Scientist: A tryptophan sits in a loop at this site on a bacterial oxidized purine nucleoside triphosphate hydrolase, and we have a 65-residue minibinder aimed there.

The target sequence is MMTLQDIDWEHWTPVEDATLLFVIRGGRILLIHKKRGFGAGKINGPGGRIEPGETPEECALREVEEELRIRPLNVDYAGLLQFQFVDGFSIRGHVYRAADFEGTPVETDEAIPLWCETDALPFERMWADDPVWFPHLLAGRRFSGRFIFEGERMVEYRVVEEEEEFECET

The starting binder is MSLEELIEKYNFTEEQAEIFREDYPEFAEDFRKRHGIGVPLDEIIELPEEQQGIIVGAFKFFYFR

The two are predicted to dock like this:
Amino acid sequence: MMTLQDIDWEHWTPVEDATLLFVIRGGRILLIHKKRGFGAGKINGPGGRIEPGETPEECALREVEEELRIRPLNVDYAGLLQFQFVDGFSIRGHVYRAADFEGTPVETDEAIPLWCETDALPFERMWADDPVWFPHLLAGRRFSGRFIFEGERMVEYRVVEEEEEFECET
Amino acid sequence: MSLEELIEKYNFTEEQAEIFREDYPEFAEDFRKRHGIGVPLDEIIELPEEQQGIIVGAFKFFYFR
Repeated sequence: MMTLQDIDWEHWTPVEDATLLFVIRGGRILLIHKKRGFGAGKINGPGGRIEPGETPEECALREVEEELRIRPLNVDYAGLLQFQFVDGFSIRGHVYRAADFEGTPVETDEAIPLWCETDALPFERMWADDPVWFPHLLAGRRFSGRFIFEGERMVEYRVVEEEEEFECET
Repeated sequence: MSLEELIEKYNFTEEQAEIFREDYPEFAEDFRKRHGIGVPLDEIIELPEEQQGIIVGAFKFFYFR
């Protein structure tokens, strides 16, 4: 079975490169109920795949504007997620958080806005990995996560905060 | 191998297999443009095993997770 040690994370290159951006303000976090494309049918963070010529931050801002018609403000880089699947697929997620925004979130063809209480998150309707890294996001700490998946099953994972190193095996 | 054997190999449920057959062509066109390895449904079984796993895994990720 594939393990974290089987992956050369230093030279790891994902098949897909994507972003997530979370507006977190006043004990609430803005999520979406995605209507189509990536994550359809789940409660997710706003985001999507990085387009040619975009930086990760540019992508994150564009996706939020497209999905919710708002402009995030006070945006900070929150962390990095690396997902390797045993079937060979892989995806990297660049995570951002914003303390404020302009506009009013509205339903679009792509998404329905959903304000959630940060202490009552609907994890059962979200991606299986979210519970292991959302606490770091909500605490305002920069994090990095490495995940091995087989289908929907998390085979192995490691989440660390900034300035921690993944364990070296001998 | 056959398409039916591929569906079993990658653990599609019956409902997922129906979605896969119906929606894969549009997915594959996008995947081909982005990564160069999207092929018609009846040609997946001819892909090298590594590429087969990548494209099937990507489909499952975007449609069933």

How do they meet?

Colleague: The structures and outcomes here all come from computer predictions, with nothing measured in a lab. Binder helix 4 lies against the target's F85, F89 and I91, while the binder's last residue reaches that tryptophan, W127. Binder helix 2 meets target V15, E16 and R49.

Scientist: The first candidate swaps F to L at positions 61 and 62. Both binder rings touch target F38 and F89; F61 also meets F85 and I91, and F62 meets E16 and R49. What happens?

Colleague: It ranks far lower, with no reliable binding pose. Leucines may be too small to cover this aromatic surface, though neither swap can be blamed alone.

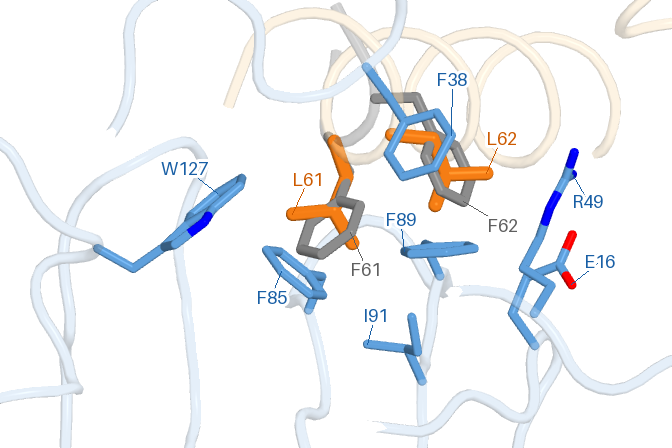
F to L at positions 61 and 62 near target F38, F85 and F89, with old side chains gray, new ones orange and target residues blue. Only one of the repeated predictions is pictured each time, with dashes for its possible hydrogen bonds; the discussion ignores those that don't recur across predictions.

Scientist: What about A to M at position 58, where alanine rests against target F89?

Colleague: That is expected to enhance affinity, and becomes the current lead. Methionine reaches target E16 as well as F89, probably filling spare room. Binder R65 gains a salt bridge to target E152, although binder F31 and H35 lose some contacts.

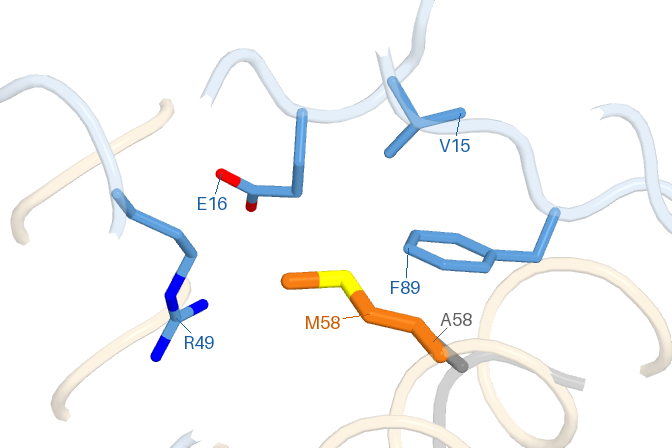
A to M at position 58, beside target E16 and F89.

Scientist: And E to F at position 50, which has no lasting contact with the target?

Colleague: The calculation strongly disfavors it and finds no convincing pose. The contacts don't explain why.

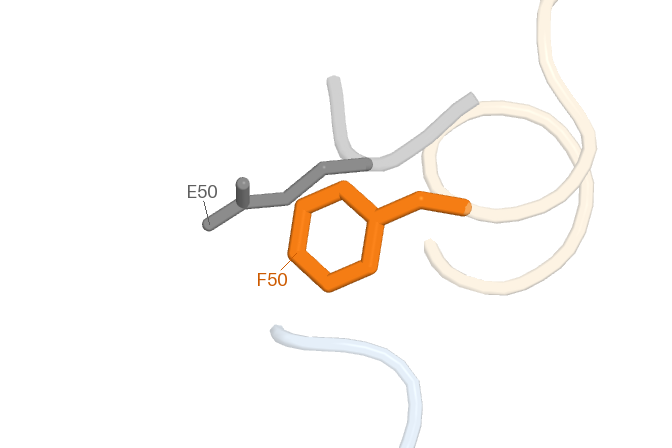
E to F at position 50, with no target residue close enough to draw.

Scientist: Binder G53 only grazes target D87. How does G to R at position 53 fare?

Colleague: It ranks much lower, and the pose becomes uncertain. Arginine could pair with aspartate in principle, but may be too bulky here.

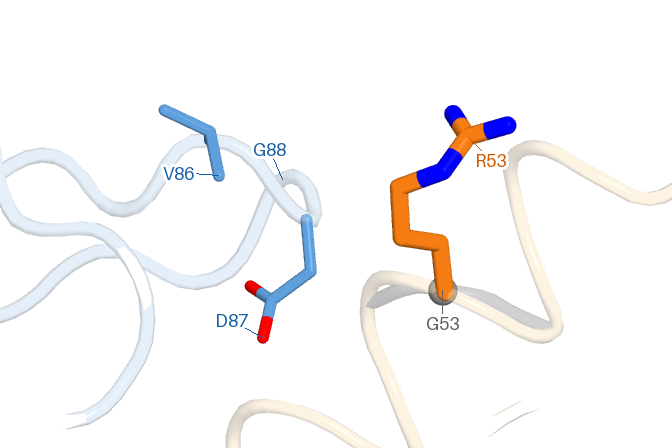
G to R at position 53, near target V86, D87 and G88.

Scientist: Take F to Y at position 61. In the current lead, that ring touches target F38, F85, F89, I91 and W127.

Colleague: This is expected to reduce affinity. Tyrosine keeps F85, F89 and I91 but loses F38 and W127, and binder R65 loses its salt bridge. The hydroxyl probably suits this nonpolar patch poorly.

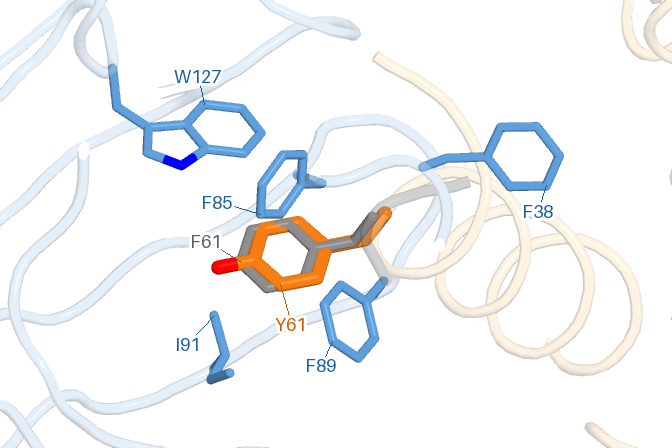
F to Y at position 61, among target F38, F85, F89, I91 and W127.

Scientist: Suppose we combine F to A at position 62 with R to Y at position 65. F62 contacts target E16, F38, R49 and F89, while R65 touches target A40 and W127 and pairs with E152.

Colleague: The pair is heavily disfavored, leaving no trustworthy pose. Removing a well-packed ring could be costly, but this candidate cannot separate the swaps.

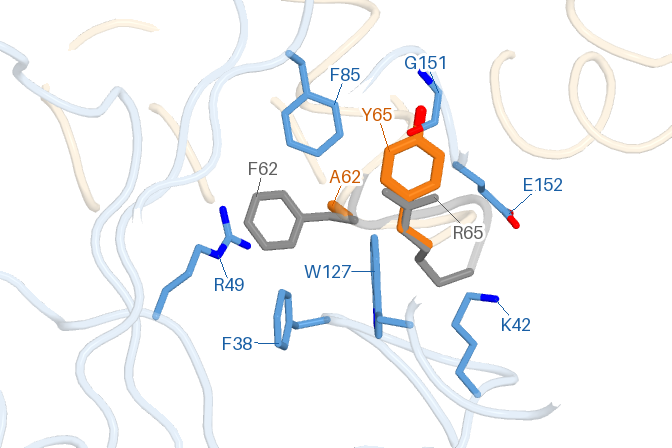
F to A at position 62 and R to Y at position 65, near target F38, R49 and W127.

Scientist: What of R to K at position 65, again replacing the partner of target E152?

Colleague: Predicted affinity drops sharply, and the model cannot place the binder reliably. Keeping the positive charge is apparently not enough.

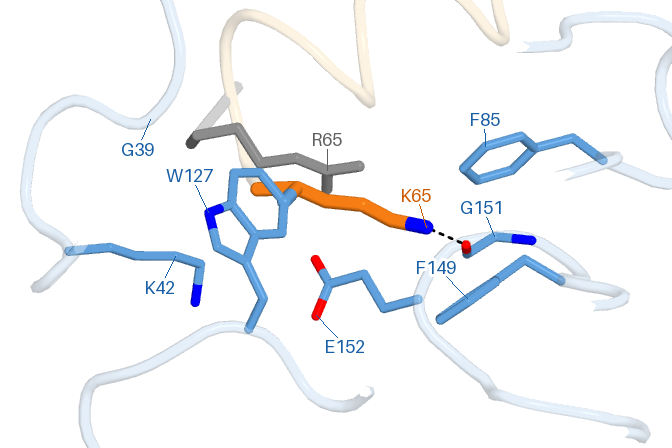
R to K at position 65, near target W127 and E152.

Scientist: And R to A at position 65, shortening the side chain that meets target A40, W127 and E152?

Colleague: It ranks about level, so the current lead stays. Alanine keeps only the W127 contact. The salt bridge therefore looks dispensable, and the lysine result remains unexplained.

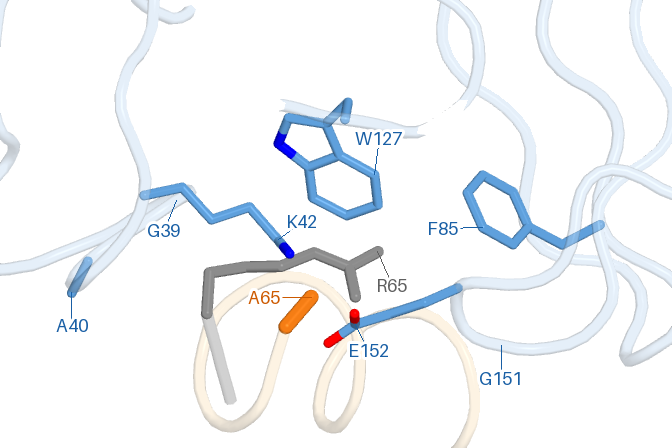
R to A at position 65, near target A40, W127 and E152.

Scientist: Another candidate pairs K to E at position 33 with R to A at position 34. K33 has no steady target contact; R34 lies against target R49, positive beside positive.

Colleague: It ranks far lower, without a dependable pose. Arginines can stack despite their charge, so useful packing may be lost, but either swap could be responsible.

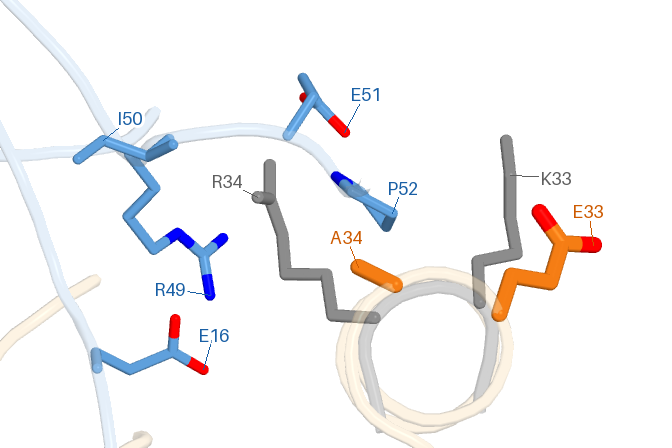
K to E at position 33 and R to A at position 34, near target E16 and R49.

Scientist: How about R to Y at position 65 alone, replacing the arginine beside target A40, W127 and E152?

Colleague: The calculation favors it, and it joins M58 in the current lead. Tyrosine packs against target F85, W127, G151 and E152, so its ring plausibly offers more than the salt bridge did. This also points to A62 as the liability in the earlier pair.

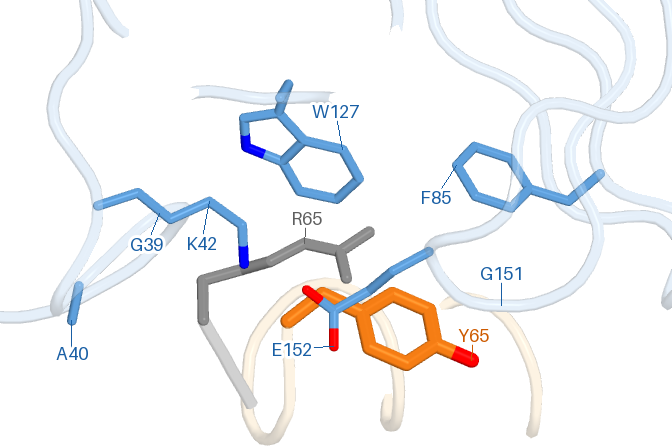
R to Y at position 65, near target F85, W127, G151 and E152.

Scientist: Consider G to S at position 53, where glycine brushes target D87 and F89.

Colleague: That ranks lower. Serine hydrogen-bonds to the D87 backbone, and binder R34 and H35 gain contacts with target E16, but binder Y65 loses target F85. A new hydrogen bond does not guarantee a better prediction.

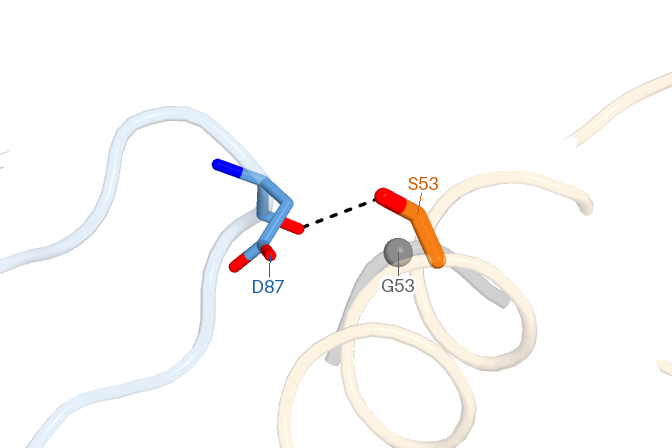
G to S at position 53, beside target D87.

Scientist: What does I to M at position 54 do? Isoleucine packs against target V15 and G88, and its backbone hydrogen-bonds to that of target D87.

Colleague: It is expected to reduce affinity greatly, and no clear pose emerges. A compact, branched side chain may fit there better than a long, flexible one.

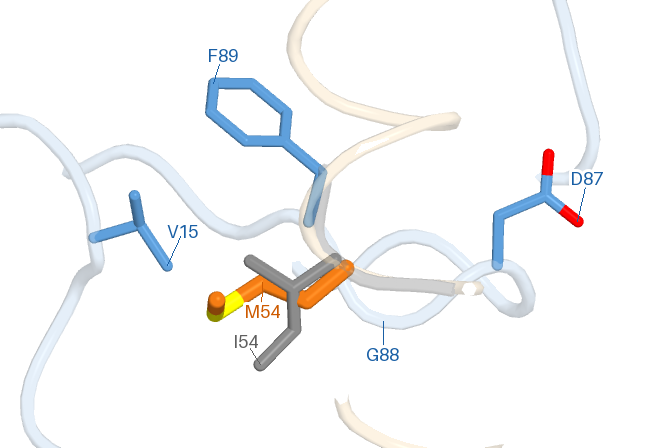
I to M at position 54, near target V15, D87 and G88.

Scientist: Binder H35 hydrogen-bonds to target E16. What comes of H to Y at position 35?

Colleague: The candidate ranks much lower, its placement unresolved. Tyrosine can also donate a hydrogen bond, but probably extends too far to reproduce this one.

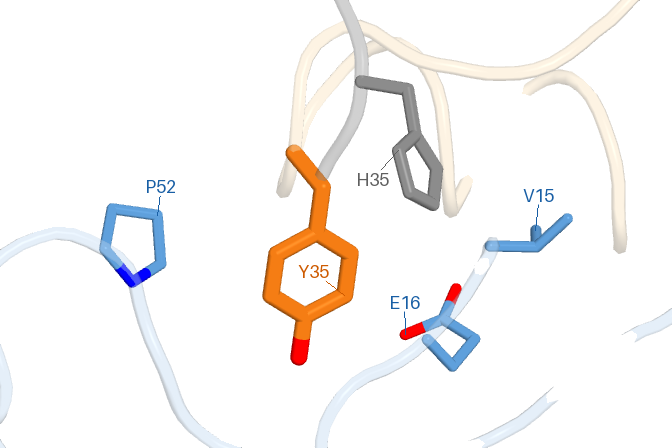
H to Y at position 35, near target V15 and E16.

Scientist: And R to E at position 34, reversing the charge that lies against target R49?

Colleague: It is strongly disfavored, with no credible pose. Glutamate might be repelled by nearby target E16, or lack arginine's packing. Both candidates that remove R34 fare badly.

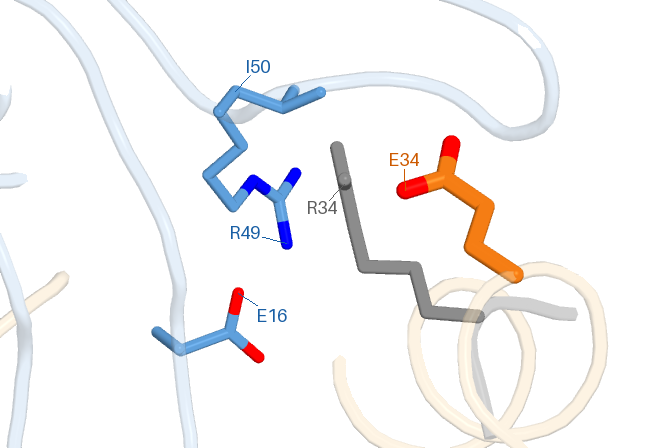
R to E at position 34, near target E16 and R49.

Scientist: What about M to V at position 58, where methionine spans target E16 and F89?

Colleague: Expected affinity falls steeply, and the pose is in doubt. Since the smaller alanine is tolerated, lost reach is an incomplete explanation. Valine's branching near the backbone may crowd the contact or strain the helix.

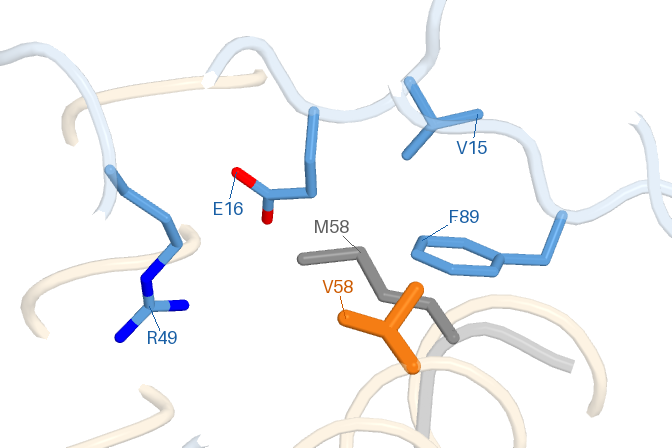
M to V at position 58, beside target E16 and F89.

Scientist: Binder F64 only skims target E152. How does F to R at position 64 do?

Colleague: It ranks far lower, and no firm pose supports a salt bridge to that glutamate. The contacts leave the cause unclear.

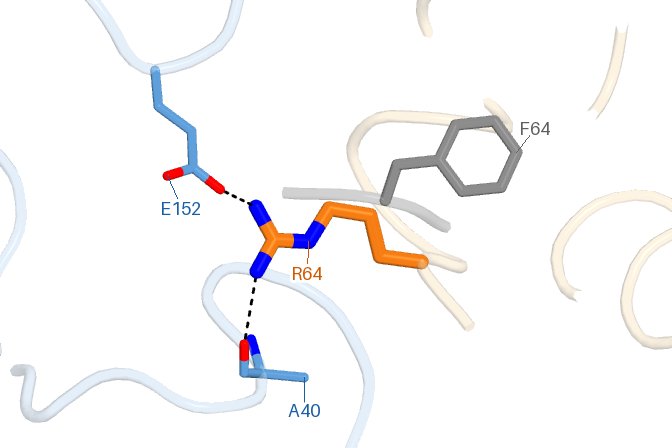
F to R at position 64, near target A40 and E152.

Scientist: Take G to M at position 57, where glycine lightly touches target D87 and F89.

Colleague: The calculation disfavors it by a wide margin and gives no secure pose. The helix probably passes too close to the target to accommodate methionine.

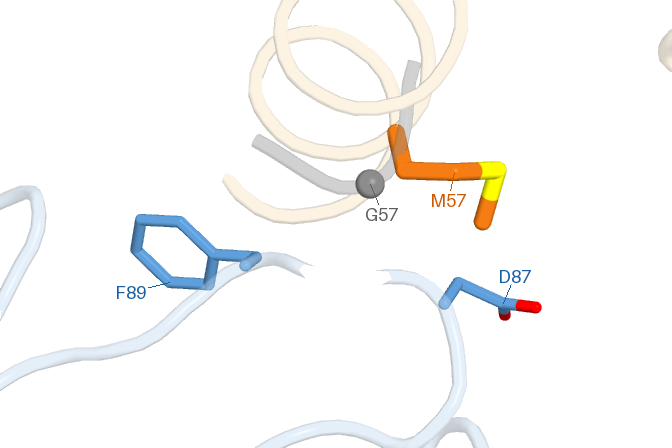
G to M at position 57, beside target D87 and F89.

Scientist: And F to L at position 64, replacing the ring that skims target E152?

Colleague: This ranks higher and is carried into the current lead. Leucine makes no steady target contact, and binder Y65 loses target F85, so the contacts don't account for the gain.

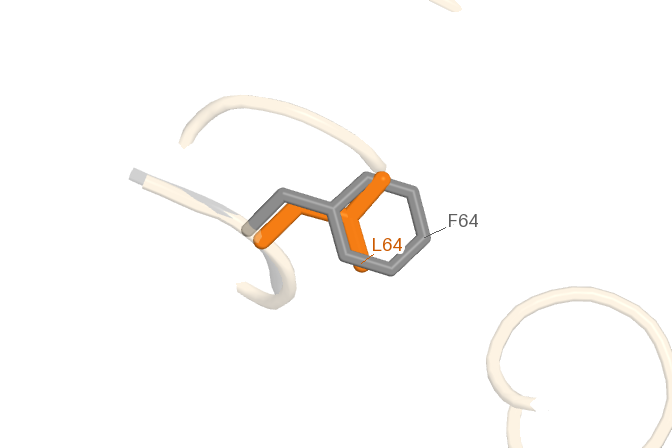
F to L at position 64, with no target residue close enough to draw.

Scientist: Suppose G to S at position 53 comes with L to I at position 64. The glycine grazes target D87 and F89, and the leucine has no regular target partner.

Colleague: Together they are expected to enhance affinity, and both are kept. S53 hydrogen-bonds to the target D87 backbone, the I64 backbone bonds to that of target G39, and binder E15 now touches target F38. Serine alone ranks lower in the earlier background, so its effect may depend on context, or isoleucine may outweigh it. Neither is isolated here.

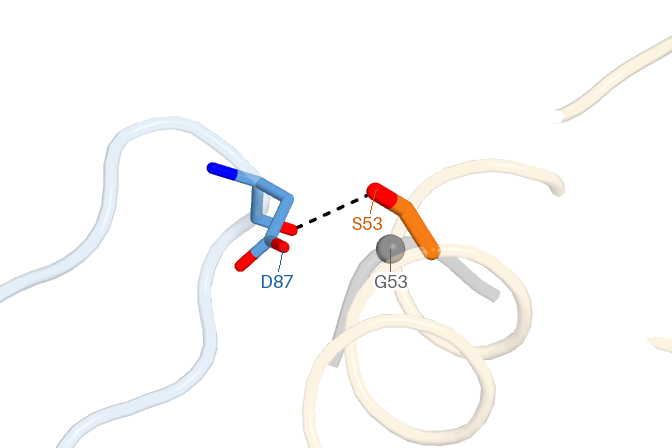
G to S at position 53, beside target D87.

Scientist: Which design comes out best overall?

Colleague: That one, carrying S53, M58, I64 and Y65. It ranks far higher than the start, with a confidently predicted interface.

Its sequence is MSLEELIEKYNFTEEQAEIFREDYPEFAEDFRKRHGIGVPLDEIIELPEEQQSIIVGMFKFFYIY

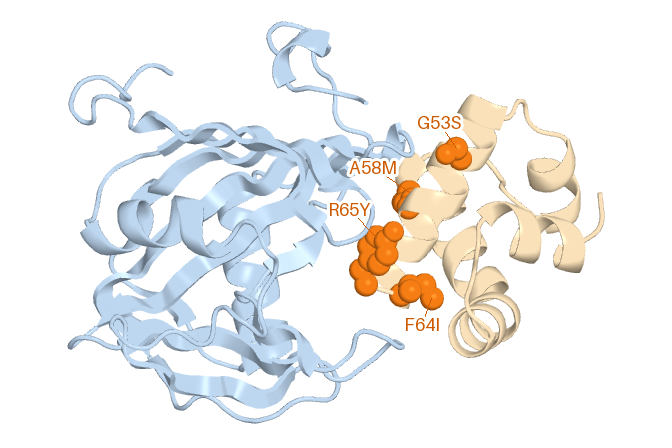
The final complex, with the target pale blue, the binder pale orange and side chains that differ from the start as orange spheres.

Scientist: So what does this target want from a binder?

Colleague: The predictions favor phenylalanines at binder positions 61 and 62 over target F89 and I91, methionine at 58 between target E16 and F89, and tyrosine at 65 against target W127. They favor keeping binder I54 against target G88, H35 bonded to target E16, and R34 beside target R49, which also pairs with binder D30. Position 64 does best with an aliphatic side chain, and 53 and 57 with small residues, although serine at 53 is favored only alongside I64.

They disfavor shrinking the central rings, adding a hydroxyl at 61, valine at 58, lysine at 65 and phenylalanine at 50. They also caution against adding a charge simply because its opposite is nearby, as with arginine at 53 or 64 and glutamate at 34.